# Side-chain swaps in a nanobody against a fungal polysaccharide biosynthesis domain-containing protein

Target sequence: MHHAETYFKLISSFDASKLRLTNIDDEILKDFEENFPEIDVLHLDEKHFKTPEAKEKWRVWINKYEKRVNEFNFGSLIRTDARDDYTEQNTMFGVRMQFYAIEIARNKKGLNDAVRKQ

Starting nanobody (VHH, 126 residues): EVQLVESGGGLVQPGGSLRLSCAASGRTFGSYEMAWFRQAPGQEREFVAGINVVGDRTLYADSVRGRFTNSRDNSKNTLYLQMNSLRAEDTAVYYCAARDLIDYSDDYPPSSFNYWGQGTLVTVSS

Predicted complex (target, then binder):
Amino acid sequence: MHHAETYFKLISSFDASKLRLTNIDDEILKDFEENFPEIDVLHLDEKHFKTPEAKEKWRVWINKYEKRVNEFNFGSLIRTDARDDYTEQNTMFGVRMQFYAIEIARNKKGLNDAVRKQ
Amino acid sequence: EVQLVESGGGLVQPGGSLRLSCAASGRTFGSYEMAWFRQAPGQEREFVAGINVVGDRTLYADSVRGRFTNSRDNSKNTLYLQMNSLRAEDTAVYYCAARDLIDYSDDYPPSSFNYWGQGTLVTVSS
Repeated sequence: MHHAETYFKLISSFDASKLRLTNIDDEILKDFEENFPEIDVLHLDEKHFKTPEAKEKWRVWINKYEKRVNEFNFGSLIRTDARDDYTEQNTMFGVRMQFYAIEIARNKKGLNDAVRKQ
Repeated sequence: EVQLVESGGGLVQPGGSLRLSCAASGRTFGSYEMAWFRQAPGQEREFVAGINVVGDRTLYADSVRGRFTNSRDNSKNTLYLQMNSLRAEDTAVYYCAARDLIDYSDDYPPSSFNYWGQGTLVTVSS
């Protein structure tokens, strides 16, 4: 089962604001917000992920978690817009730490409520 | 950091075979895509073979397809290139390279690789 499919089932079925994605979600969120204030987690802009400068910034940030977060640098699918499902047009390939940073922020801000089933 | 060390280069006759190894140390080997590149004198570094993280998908340059086999053993942190039916034009310094998945793309441009070995010389001469 794909990691993305399992995760999407959880956020669509339960209160996403209560989900814990890592042992250190609060630390990851604080660190992410300090280092990536330019990123709008409601709707991601690829320029903040795919330019050479963005990639190097992310690489340095991600590697800090090598011994702190399991599977920290594995491939991960990330929804571009928090309001839509994992469709081809709404999916970006990224790294697990990017997924955690974005989804922890989305969950704390209630942005994943848009995909929750009634 | 990932450190890469190639071995197995040498002098071989046309039609012969050689097996290159690339030992990786440092970060977890199994989360990197790996590739072989080569550079002949006076030429740009060129792609030879690439392999995904799991090792079940490989891509080869047209010039080596059917003659070279790229494989990896994640338990030994080692990448291999089996080179068969060697030709004079295969003479080059062969480089092992690694990239994390931030640099993932469908192909293997040299600019997408952030870790490189120092190379091992392969000479094919009659």

The site on this fungal polysaccharide biosynthesis domain-containing protein includes helical residues (Lys55, Arg59, Ile62), loop residues (Asn73, Phe74, Glu88) and strand residues (Gly75, Thr91, Phe93, Val95). Numbering is sequential along each chain, rather than by an antibody scheme. All structures and binding effects described here are computed, and none has been measured.

Initially, the binder's CDR3 spans the site: Leu101, Ile102 and Tyr104 supply nonpolar contact, while Asp100 and Asp103 form salt bridges. CDR1 adds polar contacts through Arg27 and Ser31. Each round makes swaps in the template, the best design so far, and is compared with it.

## Round 1: Y104H

Y104H, in CDR3, comes out ahead in the prediction and enters the template. The binder's histidine rests against target Phe93 as the tyrosine did, so a smaller ring appears sufficient. Binder Ile102 also gains contact with target Val95, which may contribute.

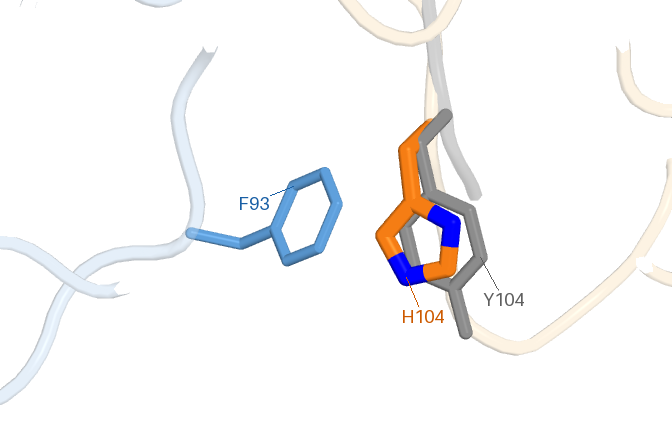
Y104H beside target Phe93, with the old side chain gray, the new one orange and target residues blue. These views use one predicted model apiece and draw its polar contacts as dashes; a bond that most other predictions lack is treated as absent in the text.

## Round 2: D103Q

D103Q, in CDR3, is predicted to be severely damaging and is dropped. Binder Asp103 forms salt bridges with target Lys55 and Arg59, whereas the glutamine variant cannot be placed reliably. Glutamine can hydrogen-bond but is neutral, suggesting that this basic patch needs a negative partner.

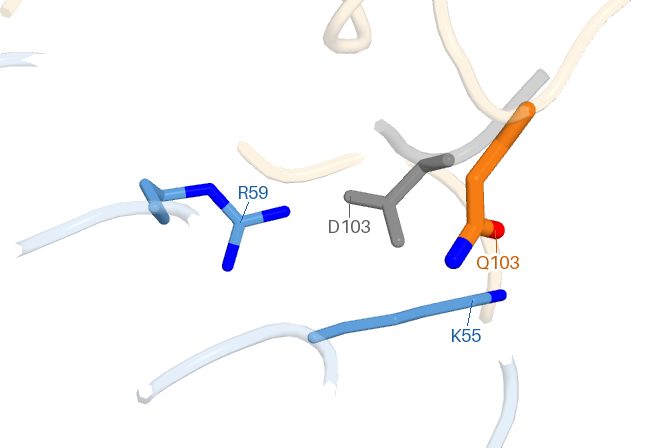
D103Q near target Lys55 and Arg59, with the variant laid onto the template's pose.

## Round 3: V54I and G55N

The CDR2 swaps V54I and G55N together come out ahead in the prediction, and both are kept. Neither original residue touches the target consistently. The longer Ile54 reaches target Phe93, while Asn55 finds no steady partner. Binder Val53 also meets Phe93, and Thr28 meets target Phe74.

Meanwhile, the binder's Arg27, Ser31 and Ile102 lose their respective contacts with target Glu66, Asn73 and Ile62. Better coverage of the phenylalanines may outweigh these losses, but neither swap can be credited alone.

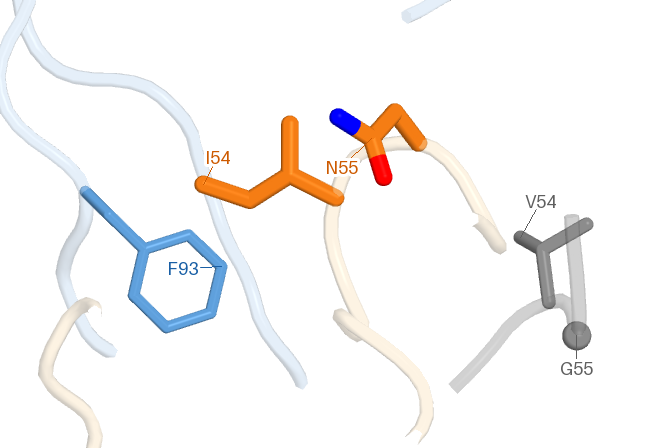
V54I and G55N with target Phe93, the old binder laid onto the new pose.

## Round 4: G30A and I54L

G30A in CDR1 and I54L in CDR2 are predicted to be tolerated, without improving on the template, which stays unchanged. Binder Gly30 only grazes target Phe74 and Gly75; alanine sets a methyl group against Phe74. Leu54 preserves the contact with target Phe93, as suits an isomer of isoleucine.

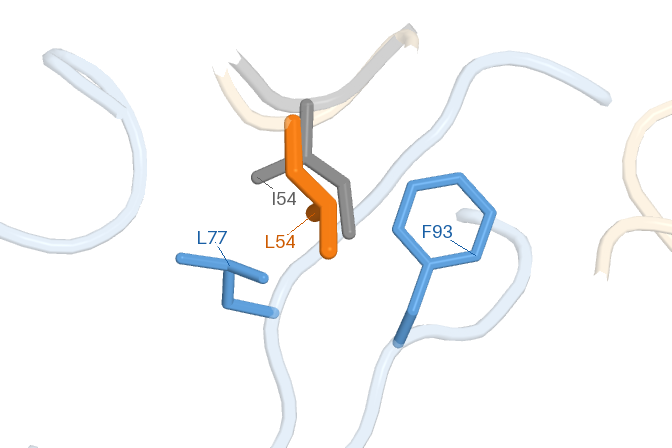
I54L beside target Leu77 and Phe93.

## Round 5: G30S and S112E

With G30S in CDR1 and S112E in CDR3, the prediction is about level, and neither is kept. Binder Ser30 lies against target Phe74, and Ser31 gains contact with target Asn73, to no evident benefit. Position 112 has no steady target contact before or after, so the added charge apparently goes unused.

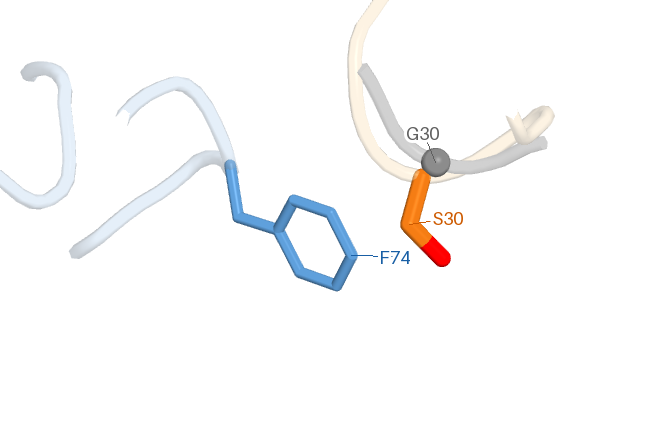
G30S beside target Phe74.

## Round 6: S31R

S31R, in CDR1, comes out behind in the prediction and is set aside. Arginine touches target Phe74 as serine does, and binder His104 gains a backbone hydrogen bond to target Lys55. However, binder Thr28 loses Phe74, perhaps because the bulky arginine disturbs how CDR1 sits on that ring.

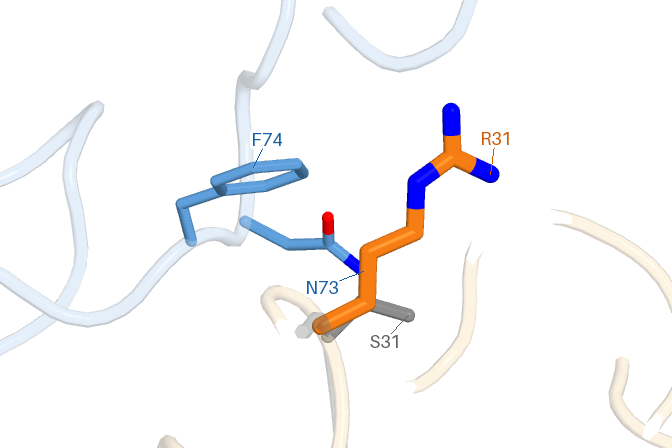
S31R beside target Asn73 and Phe74.

## Round 7: L101D

L101D, in CDR3, falls far behind in the prediction, so leucine stays. Binder Leu101 nestles against target Phe74 and Phe93; with aspartate, no dependable binding arrangement emerges. A likely cause is the cost of stripping water from a carboxylate in these aromatic surroundings.

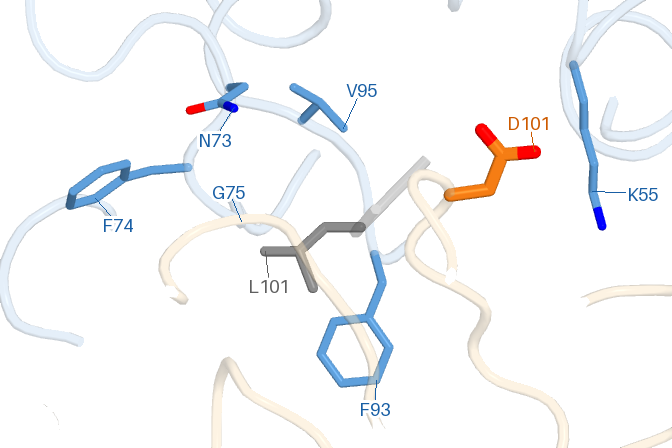
L101D among target Lys55, Asn73, Phe74, Gly75, Phe93 and Val95.

## Round 8: R27S and L101Y

Combining R27S in CDR1 with L101Y in CDR3 is predicted to be highly damaging, and the template stands. The variant's position on the target is uncertain. Binder Arg27 only brushes target Asn73, so suspicion falls on the tyrosine, which may be too large for leucine's place by target Phe74 and Phe93. The pairing leaves this unproven.

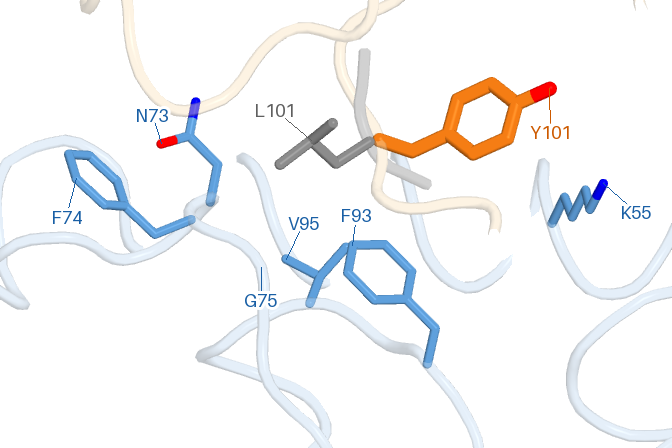
L101Y near target Asn73, Phe74, Gly75 and Phe93, with the variant laid onto the template's pose.

## Round 9: L101N

L101N is predicted to be advantageous and joins the template. Where leucine touches target Phe74 and Phe93, asparagine lies against Gly75 and Phe93 and hydrogen-bonds to the Asn73 backbone. Binder Ile54 shifts from Phe93 to target Thr91, and His104 gains a backbone hydrogen bond to target Lys55.

The contrast with the similarly shaped aspartate is instructive. Asparagine is neutral and can donate a hydrogen bond, so this position probably rewards a compact polar group that satisfies the target backbone without burying a charge.

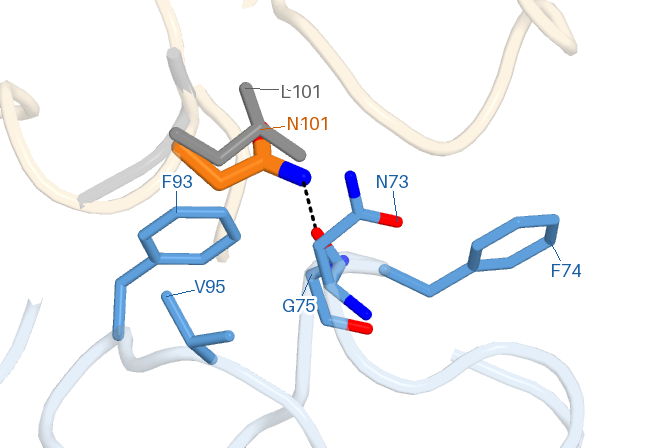
L101N among target Asn73, Phe74, Gly75, Phe93 and Val95.

## Round 10: R27I and I102S

R27I in CDR1 with I102S in CDR3 comes out far behind in the prediction, and both are discarded. No reliable complex is obtained. Binder Arg27 is peripheral, but Ile102 contacts target Lys55, Arg59 and Val95. Small, polar serine probably cannot cover the valine and the aliphatic stems of the basic residues, although its effect is not isolated.

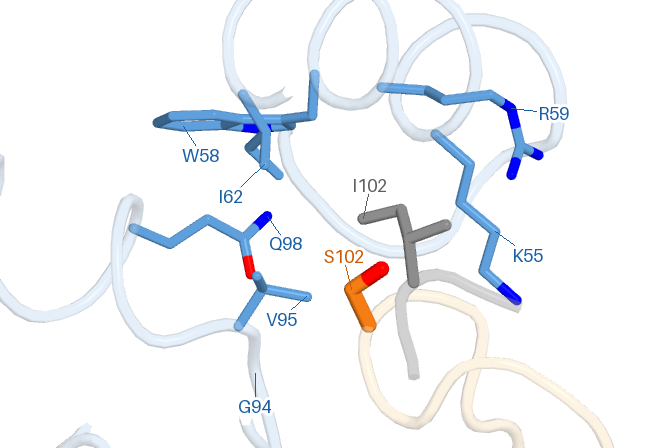
I102S near target Lys55, Arg59, Ile62 and Val95, with the variant laid onto the template's pose.

## Round 11: G30I and N101R

The prediction finds G30I in CDR1 plus N101R in CDR3 severely damaging, so neither carries forward. In the template, binder Gly30 makes a backbone-to-backbone hydrogen bond with target Gly75, and Asn101 bonds to the target Asn73 backbone. The variant finds no convincing fit. Arginine may be too long and charged for asparagine's niche, or branched isoleucine may strain CDR1.

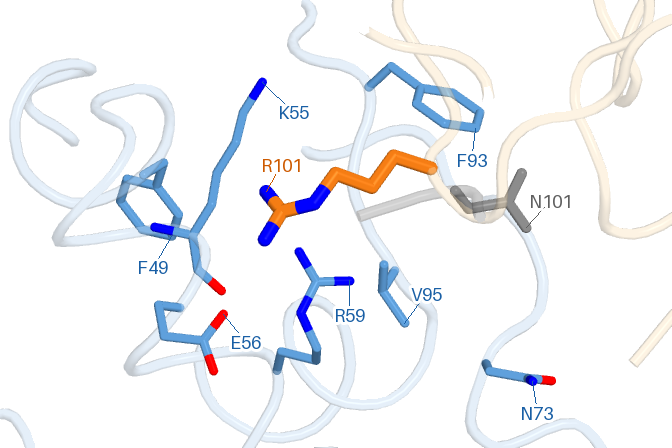
N101R near target Lys55, Arg59, Asn73 and Phe93, with the variant laid onto the template's pose.

## Round 12: G30R

G30R is predicted to be tolerated but brings no gain, so glycine remains. Binder Arg30 keeps the backbone bond with target Gly75 and touches Phe74, while binder Ser31 loses that ring. Size alone thus seems no obstacle at position 30, where the useful contact appears to come from the main chain.

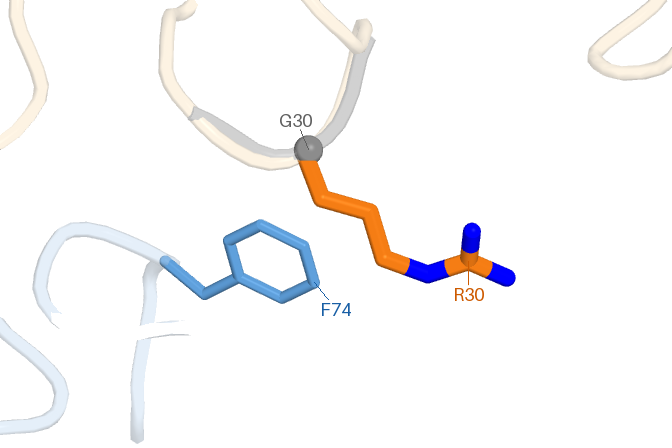
G30R beside target Phe74.

## Round 13: T58P

T58P, in CDR2, comes out ahead in the prediction and is adopted. Neither threonine nor proline touches the target steadily, so contacts do not explain the gain. Proline might stiffen the binder's loop in a useful shape.

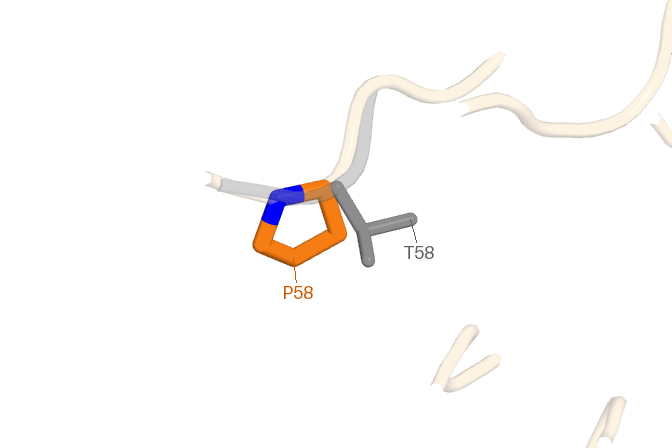
T58P, with no target residue close enough to be drawn.

## Round 14: R27Y and I102Y

R27Y in CDR1 and I102Y in CDR3 are together predicted to be very damaging, leaving the template as it is. Binder Tyr27 lacks even arginine's glancing contact with target Asn73. Tyr102 retains target Arg59 and Val95 but loses Lys55, and binder Ser31 trades its Phe74 contact for a hydrogen bond to Asn73. The large ring at 102 may fit poorly against the helix, though position 27 could share the blame.

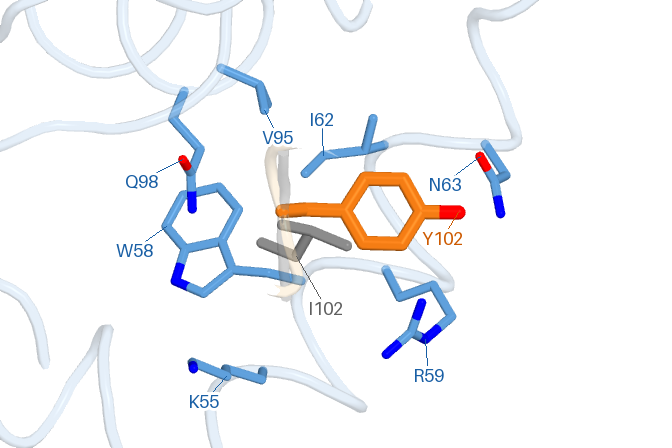
I102Y near target Lys55, Trp58, Arg59, Ile62 and Val95.

## Round 15: I54L

On its own, I54L comes out roughly even in the prediction and is not retained. Binder Ile54 sits against target Thr91 and Phe93 in this template, whereas leucine only skims these and Leu77. The exact branching seems to matter little.

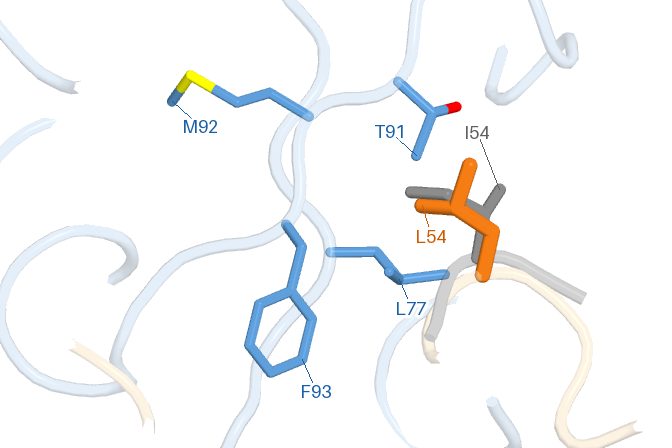
I54L beside target Leu77, Thr91, Met92 and Phe93.

## What the predictions favor

The best design is the round 13 template, carrying V54I, G55N, T58P, L101N and Y104H. It comes out far ahead of the start in the prediction, with a confidently modelled interface.

Final sequence: EVQLVESGGGLVQPGGSLRLSCAASGRTFGSYEMAWFRQAPGQEREFVAGINVINDRPLYADSVRGRFTNSRDNSKNTLYLQMNSLRAEDTAVYYCAARDNIDHSDDYPPSSFNYWGQGTLVTVSS

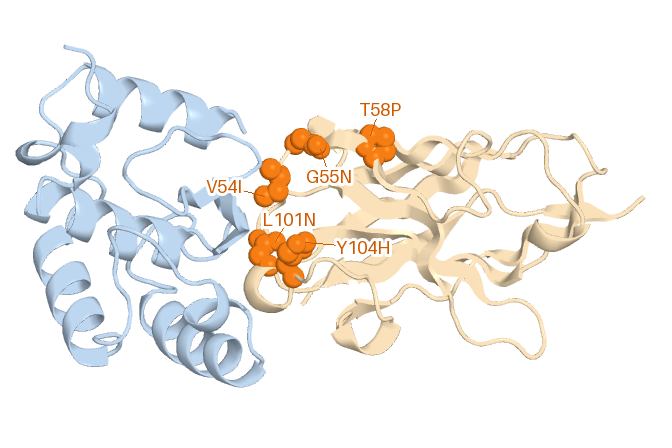
The final complex, with the target pale blue, the binder pale orange and side chains that differ from the start as orange spheres.

The predictions favor a binder that surrounds target Phe93 with modestly sized side chains: Val53, isoleucine or leucine at 54, Asn101 and His104. In CDR1, binder Thr28 and a small residue at 31 cover target Phe74, while the backbone at 30 bonds to target Gly75 and accepts several side chains. Binder Asn55 hydrogen-bonds to target Glu88 in the final model, and proline is favored at 58 despite lacking contact.

CDR3 appears most demanding. Position 101 is best served by a compact, neutral amide that reaches the target Asn73 backbone. Position 102 seems to need an aliphatic side chain against target Lys55, Arg59 and Val95, and position 103 a negative charge facing Arg59.

The predictions argue against neutralizing binder position 103, or placing aspartate at 101 or arginine at 31. Tyrosine or arginine at 101 and serine or tyrosine at 102 also look unfavorable, although each is tested only alongside another swap.